Minibinder variants against the Thermus Smc protein

The target was the chromosome partition protein Smc from Thermus, or possibly one domain of it: MFHWDDDLERRMRAELARREMWEKPLREEIGRLQLEVWRLKQLVQHLQGDKEALRWKVREVLLERAFPEEELLWAKRVLEEAWLELSLMGSERASEVSQLIHHLERIWNARNPRRSISEPPPPEP

The starting minibinder had this sequence: MSREEKMRLLDELAEELVPIFRRYRKRRGMSARPVSAILALVLISMADADSPELMERARELAERVVQ

This is the structural model for those sequences.
Amino acid sequence: MFHWDDDLERRMRAELARREMWEKPLREEIGRLQLEVWRLKQLVQHLQGDKEALRWKVREVLLERAFPEEELLWAKRVLEEAWLELSLMGSERASEVSQLIHHLERIWNARNPRRSISEPPPPEP
Amino acid sequence: MSREEKMRLLDELAEELVPIFRRYRKRRGMSARPVSAILALVLISMADADSPELMERARELAERVVQ
Repeated sequence: MFHWDDDLERRMRAELARREMWEKPLREEIGRLQLEVWRLKQLVQHLQGDKEALRWKVREVLLERAFPEEELLWAKRVLEEAWLELSLMGSERASEVSQLIHHLERIWNARNPRRSISEPPPPEP
Repeated sequence: MSREEKMRLLDELAEELVPIFRRYRKRRGMSARPVSAILALVLISMADADSPELMERARELAERVVQ
């Protein structure tokens, strides 16, 4: 191509080789760190899912131990009244109470698969 | 959340929820104990009270329904 620059071309090749020598280990380390970050993100996501599942199981156990079957309907009724008042106040706590009501329904349905929790409650204590 | 943060959350929740549960108990003429027990469990669930100290605090706050 250009006859005069055999020396310049050789200098350019030498410089590119030196850059590759310095840059290749850095690129490999960056790649390794990116893979490690990805692996840690996957682990965090998995652990967060496990934590949430455990929280639900603890809530279920606490509700099951606190409320014998005959008291579940009364607990649900009390929580529904609280949910209504919180909703009318515009409180963000209404959604949390709704989740507890849903849990009571799950516990009831698991214990009484052929009986609806919407049946009339027993007399209040 | 730290235990101290959960304690503050319990107090905040109780300030909002105790009046509601107290009004319900009085409207229905119910014994305070069943309503207090329900509120304690609500507080435990909402604050993720995962220690005996936090659970005891939740029960103490729920007893305010009696007043």

All the structures and binding effects that follow came from computation, and none was measured.

1. With E16W+V42Y in place, the binder was predicted to bind far worse than the starting design, our template. Binder Glu16, on the first helix, had touched target Leu86, hydrogen-bonded to Ser91 and formed a salt bridge with Arg93, while Val42, on the second helix, had rested against target Leu100. The variant could not be placed reliably. Lost charge pairing or added bulk may have been responsible.

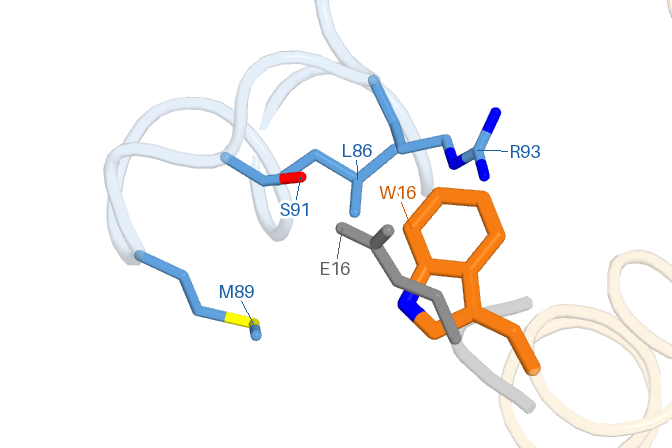
E16W beside target Leu86, Met89, Ser91 and Arg93, with the old side chain gray, the new one orange and the target residues blue. In every panel, a dashed line is a polar contact in that particular model; some don't hold up in repeat predictions, and the text doesn't count them.

2. L13M+R27E: a worse binder, by prediction. On the binder's first helix, Leu13 had leaned on target Arg93, and Arg27 had formed salt bridges with target Glu81 and Glu85. No dependable pose emerged. A glutamate facing those acids would probably be repelled, although the methionine may also have contributed.

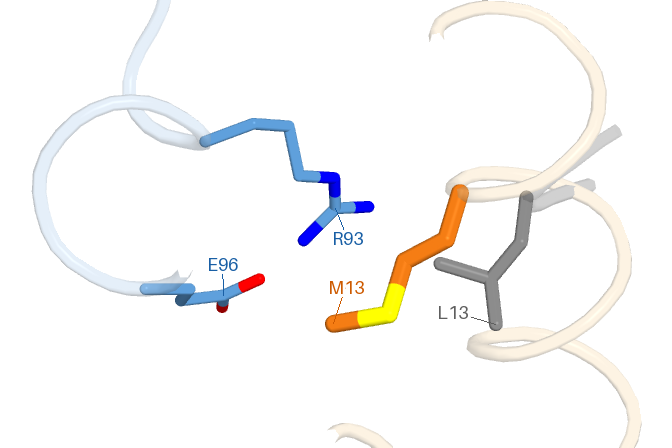
L13M with target Arg93 and Glu96.

3. When the binder took on P34E+S45E, its predicted engagement with the target was severely impaired. On the second helix, Pro34 had touched target Pro125, while Ser45 had lain against target Arg59 and Leu100, with a backbone hydrogen bond to Arg59. The new complex was too uncertain to show what either glutamate did.

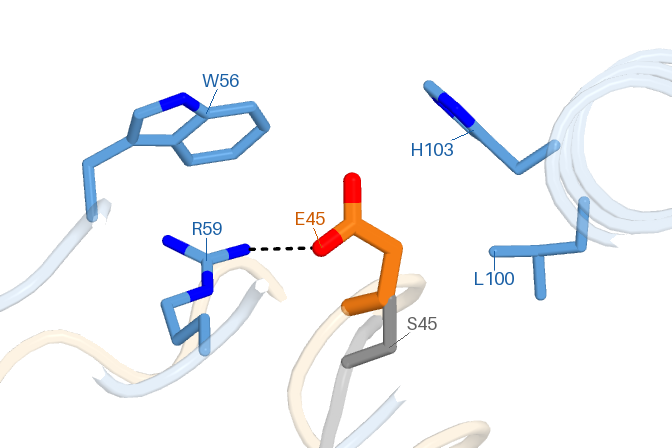
S45E among target Trp56, Arg59, Leu100 and His103.

4. Next came E16R+S45T, and predicted affinity worsened. The first edit put a positive charge where binder Glu16 had paired with target Arg93, which suggested repulsion. The second added a branching methyl group where Ser45 had met target Arg59 and Leu100. There was no trustworthy pose, and the two effects could not be separated.

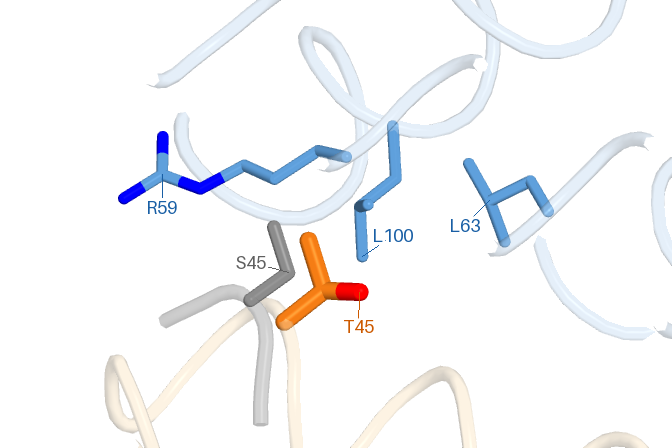
S45T beside target Arg59, Leu63 and Leu100.

5. With E16R+F21W, the binder was again expected to bind worse. The same charge reversal opposite target Arg93 now came with a larger ring at binder position 21, where phenylalanine had fitted against target Val78 and Ala82. The placement remained uncertain. Both designs containing Arg16 had lost ground, which was consistent with repulsion, but neither isolated it.

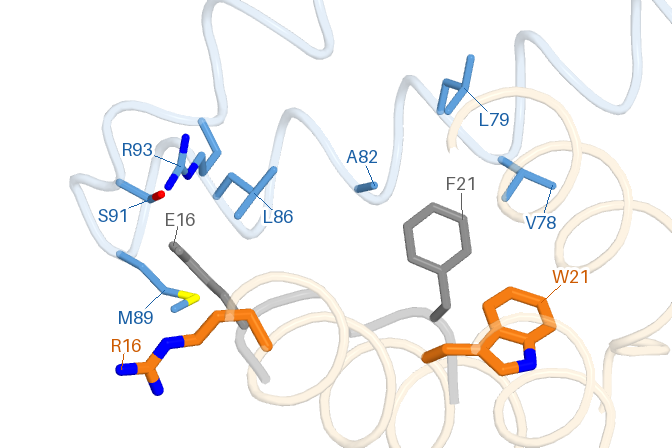
E16R+F21W, laid onto the earlier design's pose, with target Val78, Leu79, Ala82, Leu86, Met89, Ser91 and Arg93.

6. P34R: a better predicted binder. Where the binder's proline had touched target Pro125, the arginine formed a salt bridge with target Glu71 and lay against Trp74. Its long side chain offered both a charge and a surface for the indole ring, and either could have helped. Binder Phe21 lost contact with target Ala82, and Ile38 with target Val78, yet this design became the template.

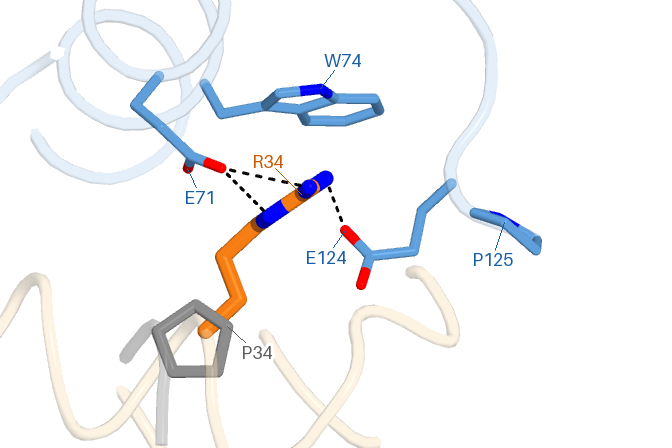
P34R with target Glu71, Trp74, Glu124 and Pro125.

7. Once that template took on E16I+R34E, its modelled engagement was greatly impaired. Isoleucine could not reproduce the side-chain hydrogen bond from binder Glu16 to target Ser91, and Glu34 put an acid where arginine had paired with target Glu71. Both were plausible costs, but without a reliable pose they remained inferences.

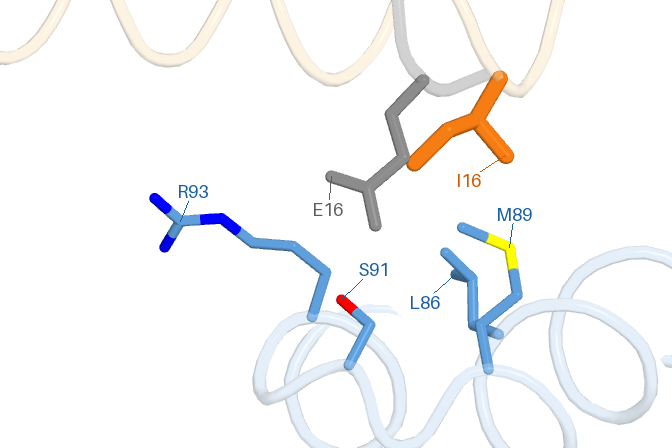
E16I beside target Leu86, Met89, Ser91 and Arg93.

8. The next edit was S45W, and computed affinity improved. In the template, binder Ser45 had offered only a backbone hydrogen bond to target Arg59. Tryptophan kept that bond and spread across target Trp56, Arg59, Leu63, Leu100 and His103. The large ring apparently filled a mostly nonpolar space that serine had left open. Trp45 joined Arg34 in the template.

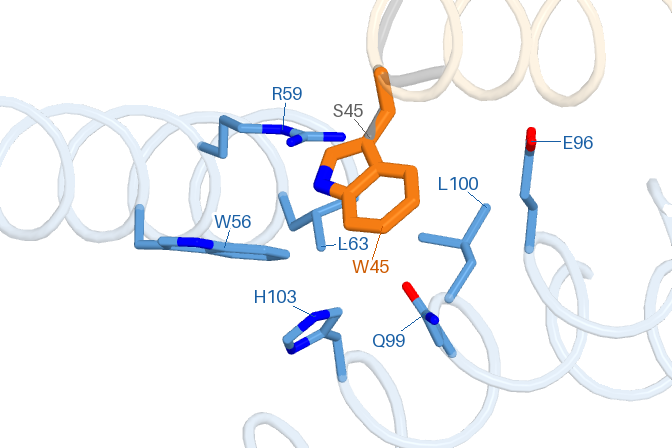
S45W among target Trp56, Arg59, Leu63, Glu96, Gln99, Leu100 and His103.

9. With V42T+D48E in place, the binder was predicted to bind better. Thr42, similar in shape to valine, kept the contacts with target Leu79 and Leu100. In the loop after the second helix, Glu48 preserved the aspartate's salt bridge to target Arg55 and also settled against Arg55 and Arg59. Elsewhere, binder Ser31 gained a backbone hydrogen bond to target Glu124. The longer acid may have reached the arginines more easily, but neither edit was tried alone. Both were carried forward.

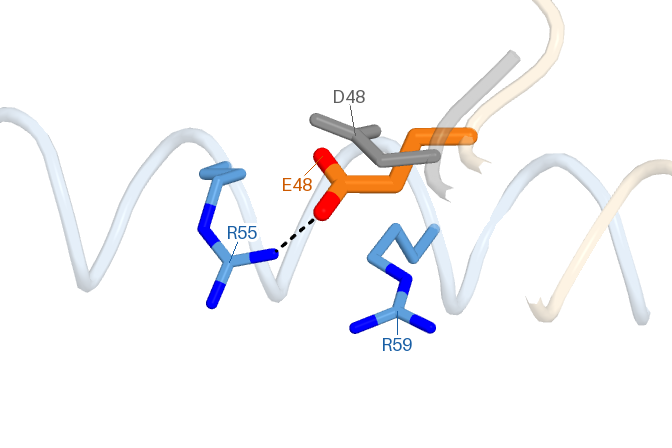
D48E with target Arg55 and Arg59.

10. L17M+R23H: essentially no change in predicted binding. Binder Leu17 had rested on target Leu86, whereas methionine only grazed Val97. Binder Arg23 had formed a salt bridge with target Glu85, which histidine scarcely reached. A new contact between binder Met46 and target Arg93 may have compensated, or these first-helix positions may have contributed little. The template stayed as it was.

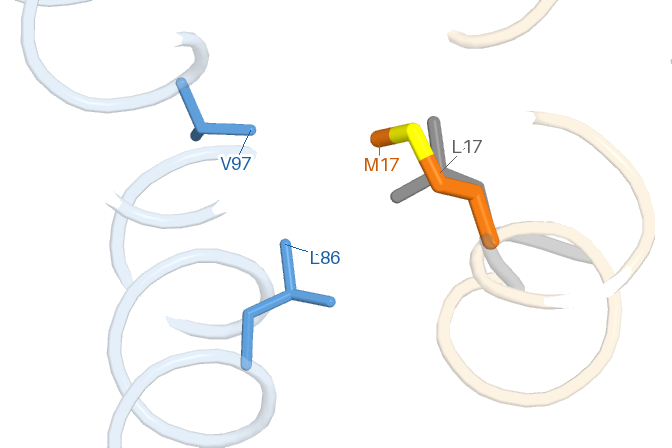
L17M with target Leu86 and Val97.

11. When the binder took on L41V+W45Y, its predicted engagement was enhanced. Tyr45 gave up tryptophan's contact with target Gln99 but stayed against Arg59, Leu63, Leu100 and His103, kept the backbone bond and added a hydrogen bond to His103. Val41 retained target Ala66 and Phe67 and also reached Leu62, as did binder Ile44. Binder Glu48 lay less closely against target Arg55, though their salt bridge survived. The smaller side chains perhaps let the helix seat more snugly, and the pair entered the template with the credit undivided.

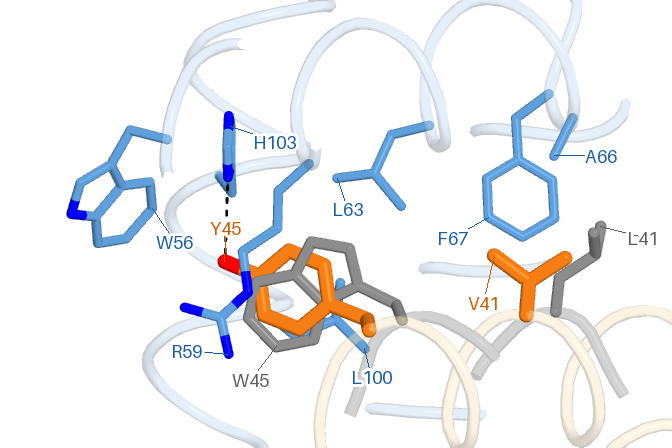
L41V+W45Y among target Trp56, Arg59, Leu63, Ala66, Phe67, Leu100 and His103.

12. Then came Y24D, and predicted affinity was roughly maintained. Binder Tyr24, on the first helix, had covered target Val78 and Glu81. Aspartate lost Val78 and brought its negative charge close to Glu81, while binder Phe21 regained target Ala82. The contacts did not fully explain why the like charges cost so little. The edit was not kept.

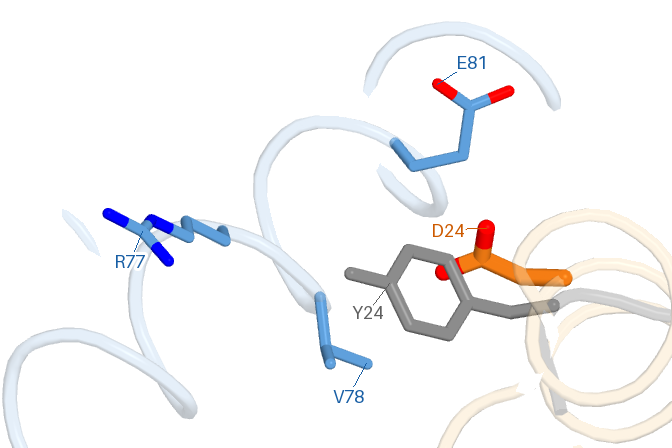
Y24D beside target Arg77, Val78 and Glu81.

13. With Y45W+E48Y, the binder was expected to bind far worse, and no credible pose was obtained. The edits removed the binder tyrosine that had hydrogen-bonded to target His103 and the acid that had paired with target Arg55 and Arg59. Since tryptophan had been accommodated at position 45 earlier, suspicion fell mainly on Tyr48, although those earlier designs had carried Leu41 and the comparison was imperfect.

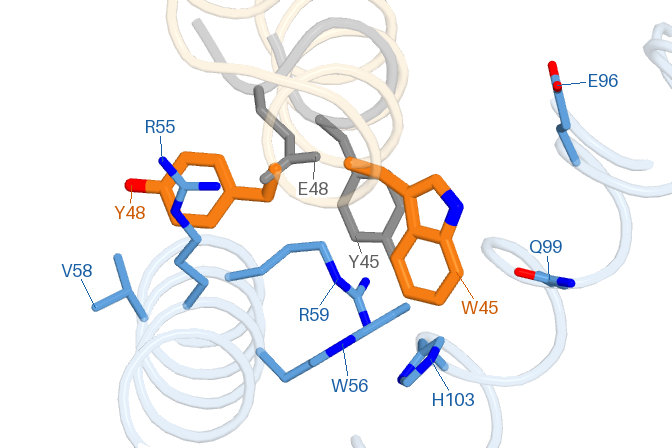
Y45W+E48Y with target Arg55, Trp56, Val58, Arg59, Glu96, Gln99 and His103.

14. Y45E: a worse binder in the prediction. Glutamate kept the backbone hydrogen bond to target Arg59, added a salt bridge to it, and still touched Leu63 and Leu100. However, it lost target His103 altogether, and binder Val41 and Ile44 both came away from target Leu62. A new charge pair seemed a poor substitute for a ring that fitted this site.

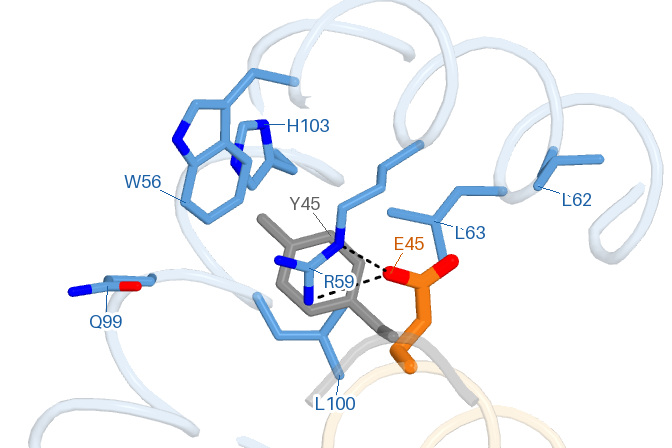
Y45E among target Trp56, Arg59, Leu62, Leu63, Gln99, Leu100 and His103.

15. When the binder took on I38L+E48I, its computed engagement was sharply impaired. Leu38, on the second helix, kept target Phe67, Ala75 and Val78 and added Trp74 and Leu79, while binder Thr42 lost Leu79. Ile48 lay against target Arg55 and Arg59 but could not form glutamate's salt bridges. As in design 13, a large drop accompanied removal of that acid, which suggested that its charge mattered, though a cost from Leu38 could not be excluded.

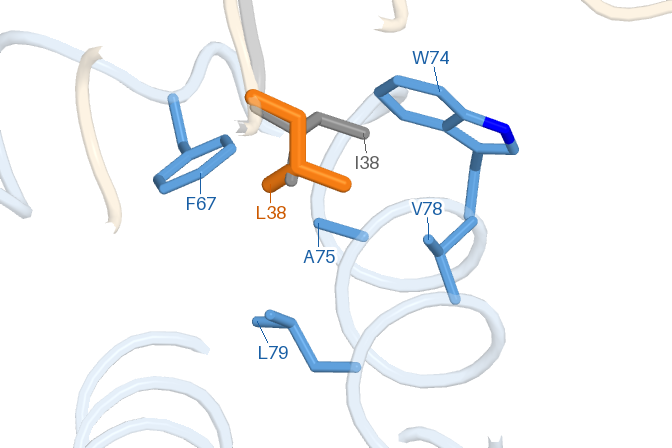
I38L with target Phe67, Trp74, Ala75, Val78 and Leu79.

16. R28P followed, and modelled affinity held about level. Binder Arg28, at the end of the first helix, had formed a salt bridge with target Glu81, whereas proline merely brushed Trp74. Binder Arg27 also lost its bridge to target Glu85. In exchange, binder Tyr24 hydrogen-bonded to the backbone of target Glu81 and Ala82, and Phe21 touched Ala82 again. These shifts may have balanced out, and the template was unchanged.

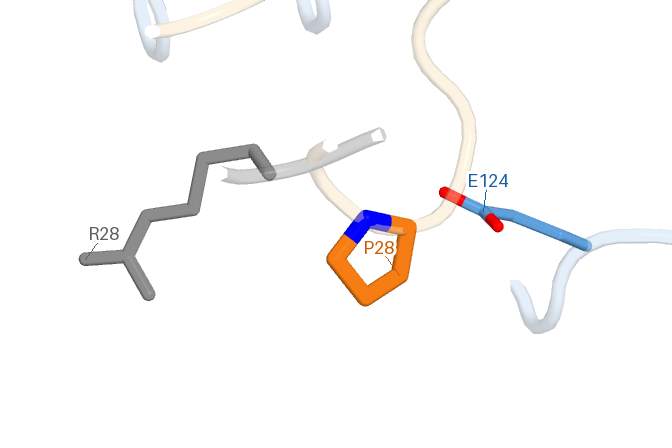
R28P, with the old binder laid onto the new pose and target Glu124 drawn.

17. With R34M in place, the binder was predicted to bind about the same. Methionine gave up the salt bridge to target Glu71 but stayed against Trp74, and binder Phe21 regained target Ala82. This suggested that the benefit of Arg34 had owed more to a long side chain covering the tryptophan than to its charge. The template kept arginine.

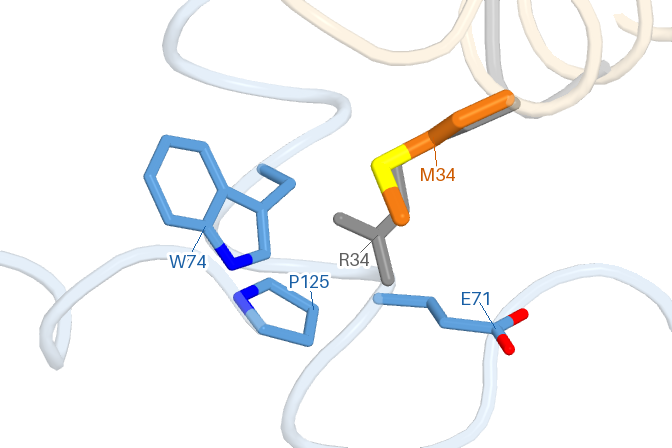
R34M beside target Glu71, Trp74 and Pro125.

The best overall was design 11, which carried P34R+L41V+V42T+S45Y+D48E relative to the start. It had a confidently modelled interface and was predicted to bind far better than the starting design.

Its sequence was: MSREEKMRLLDELAEELVPIFRRYRKRRGMSARRVSAILAVTLIYMAEADSPELMERARELAERVVQ

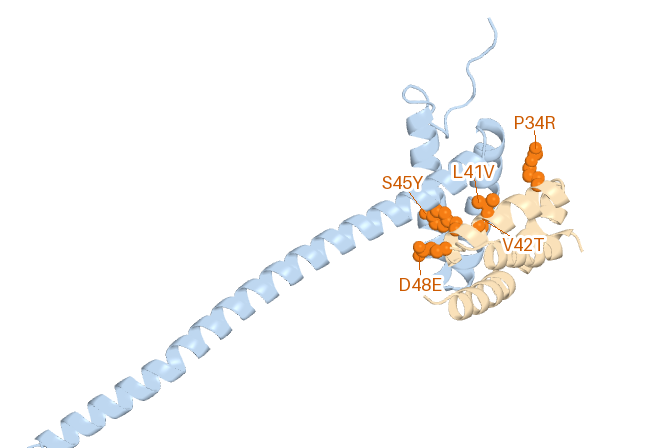
The whole final complex, with the target pale blue, the binder pale orange and the side chains that differ from the start shown as orange spheres.

So what did this target want from a binder? Along the second helix, the predictions favored an aromatic ring at position 45, set among target Arg59, Leu63, Leu100 and His103, with tyrosine also able to hydrogen-bond to the histidine. They favored a long side chain at position 34, either arginine or methionine, against target Trp74, and an acid at loop position 48 facing target Arg55 and Arg59. Between these, binder Ile38, Val41, Thr42 and Ile44 covered a nonpolar surface that included target Leu62, Phe67, Val78 and Leu79.

On the first helix, the best design kept acidic Glu12 and Glu16 near target Arg93 and Ser91, nonpolar Leu17, Ile20 and Phe21 along target Val78, Ala82 and Leu86, and basic Arg27 opposite target Glu81 and Glu85. Binder positions 17, 23, 24 and 28 tolerated the replacements tried.

The predictions argued against trading the ring at position 45 for an acid. On the less direct evidence of paired edits, they also favored keeping the acids at positions 16 and 48 and avoiding glutamate at 27 or 34, where it would face the target's own negative charges.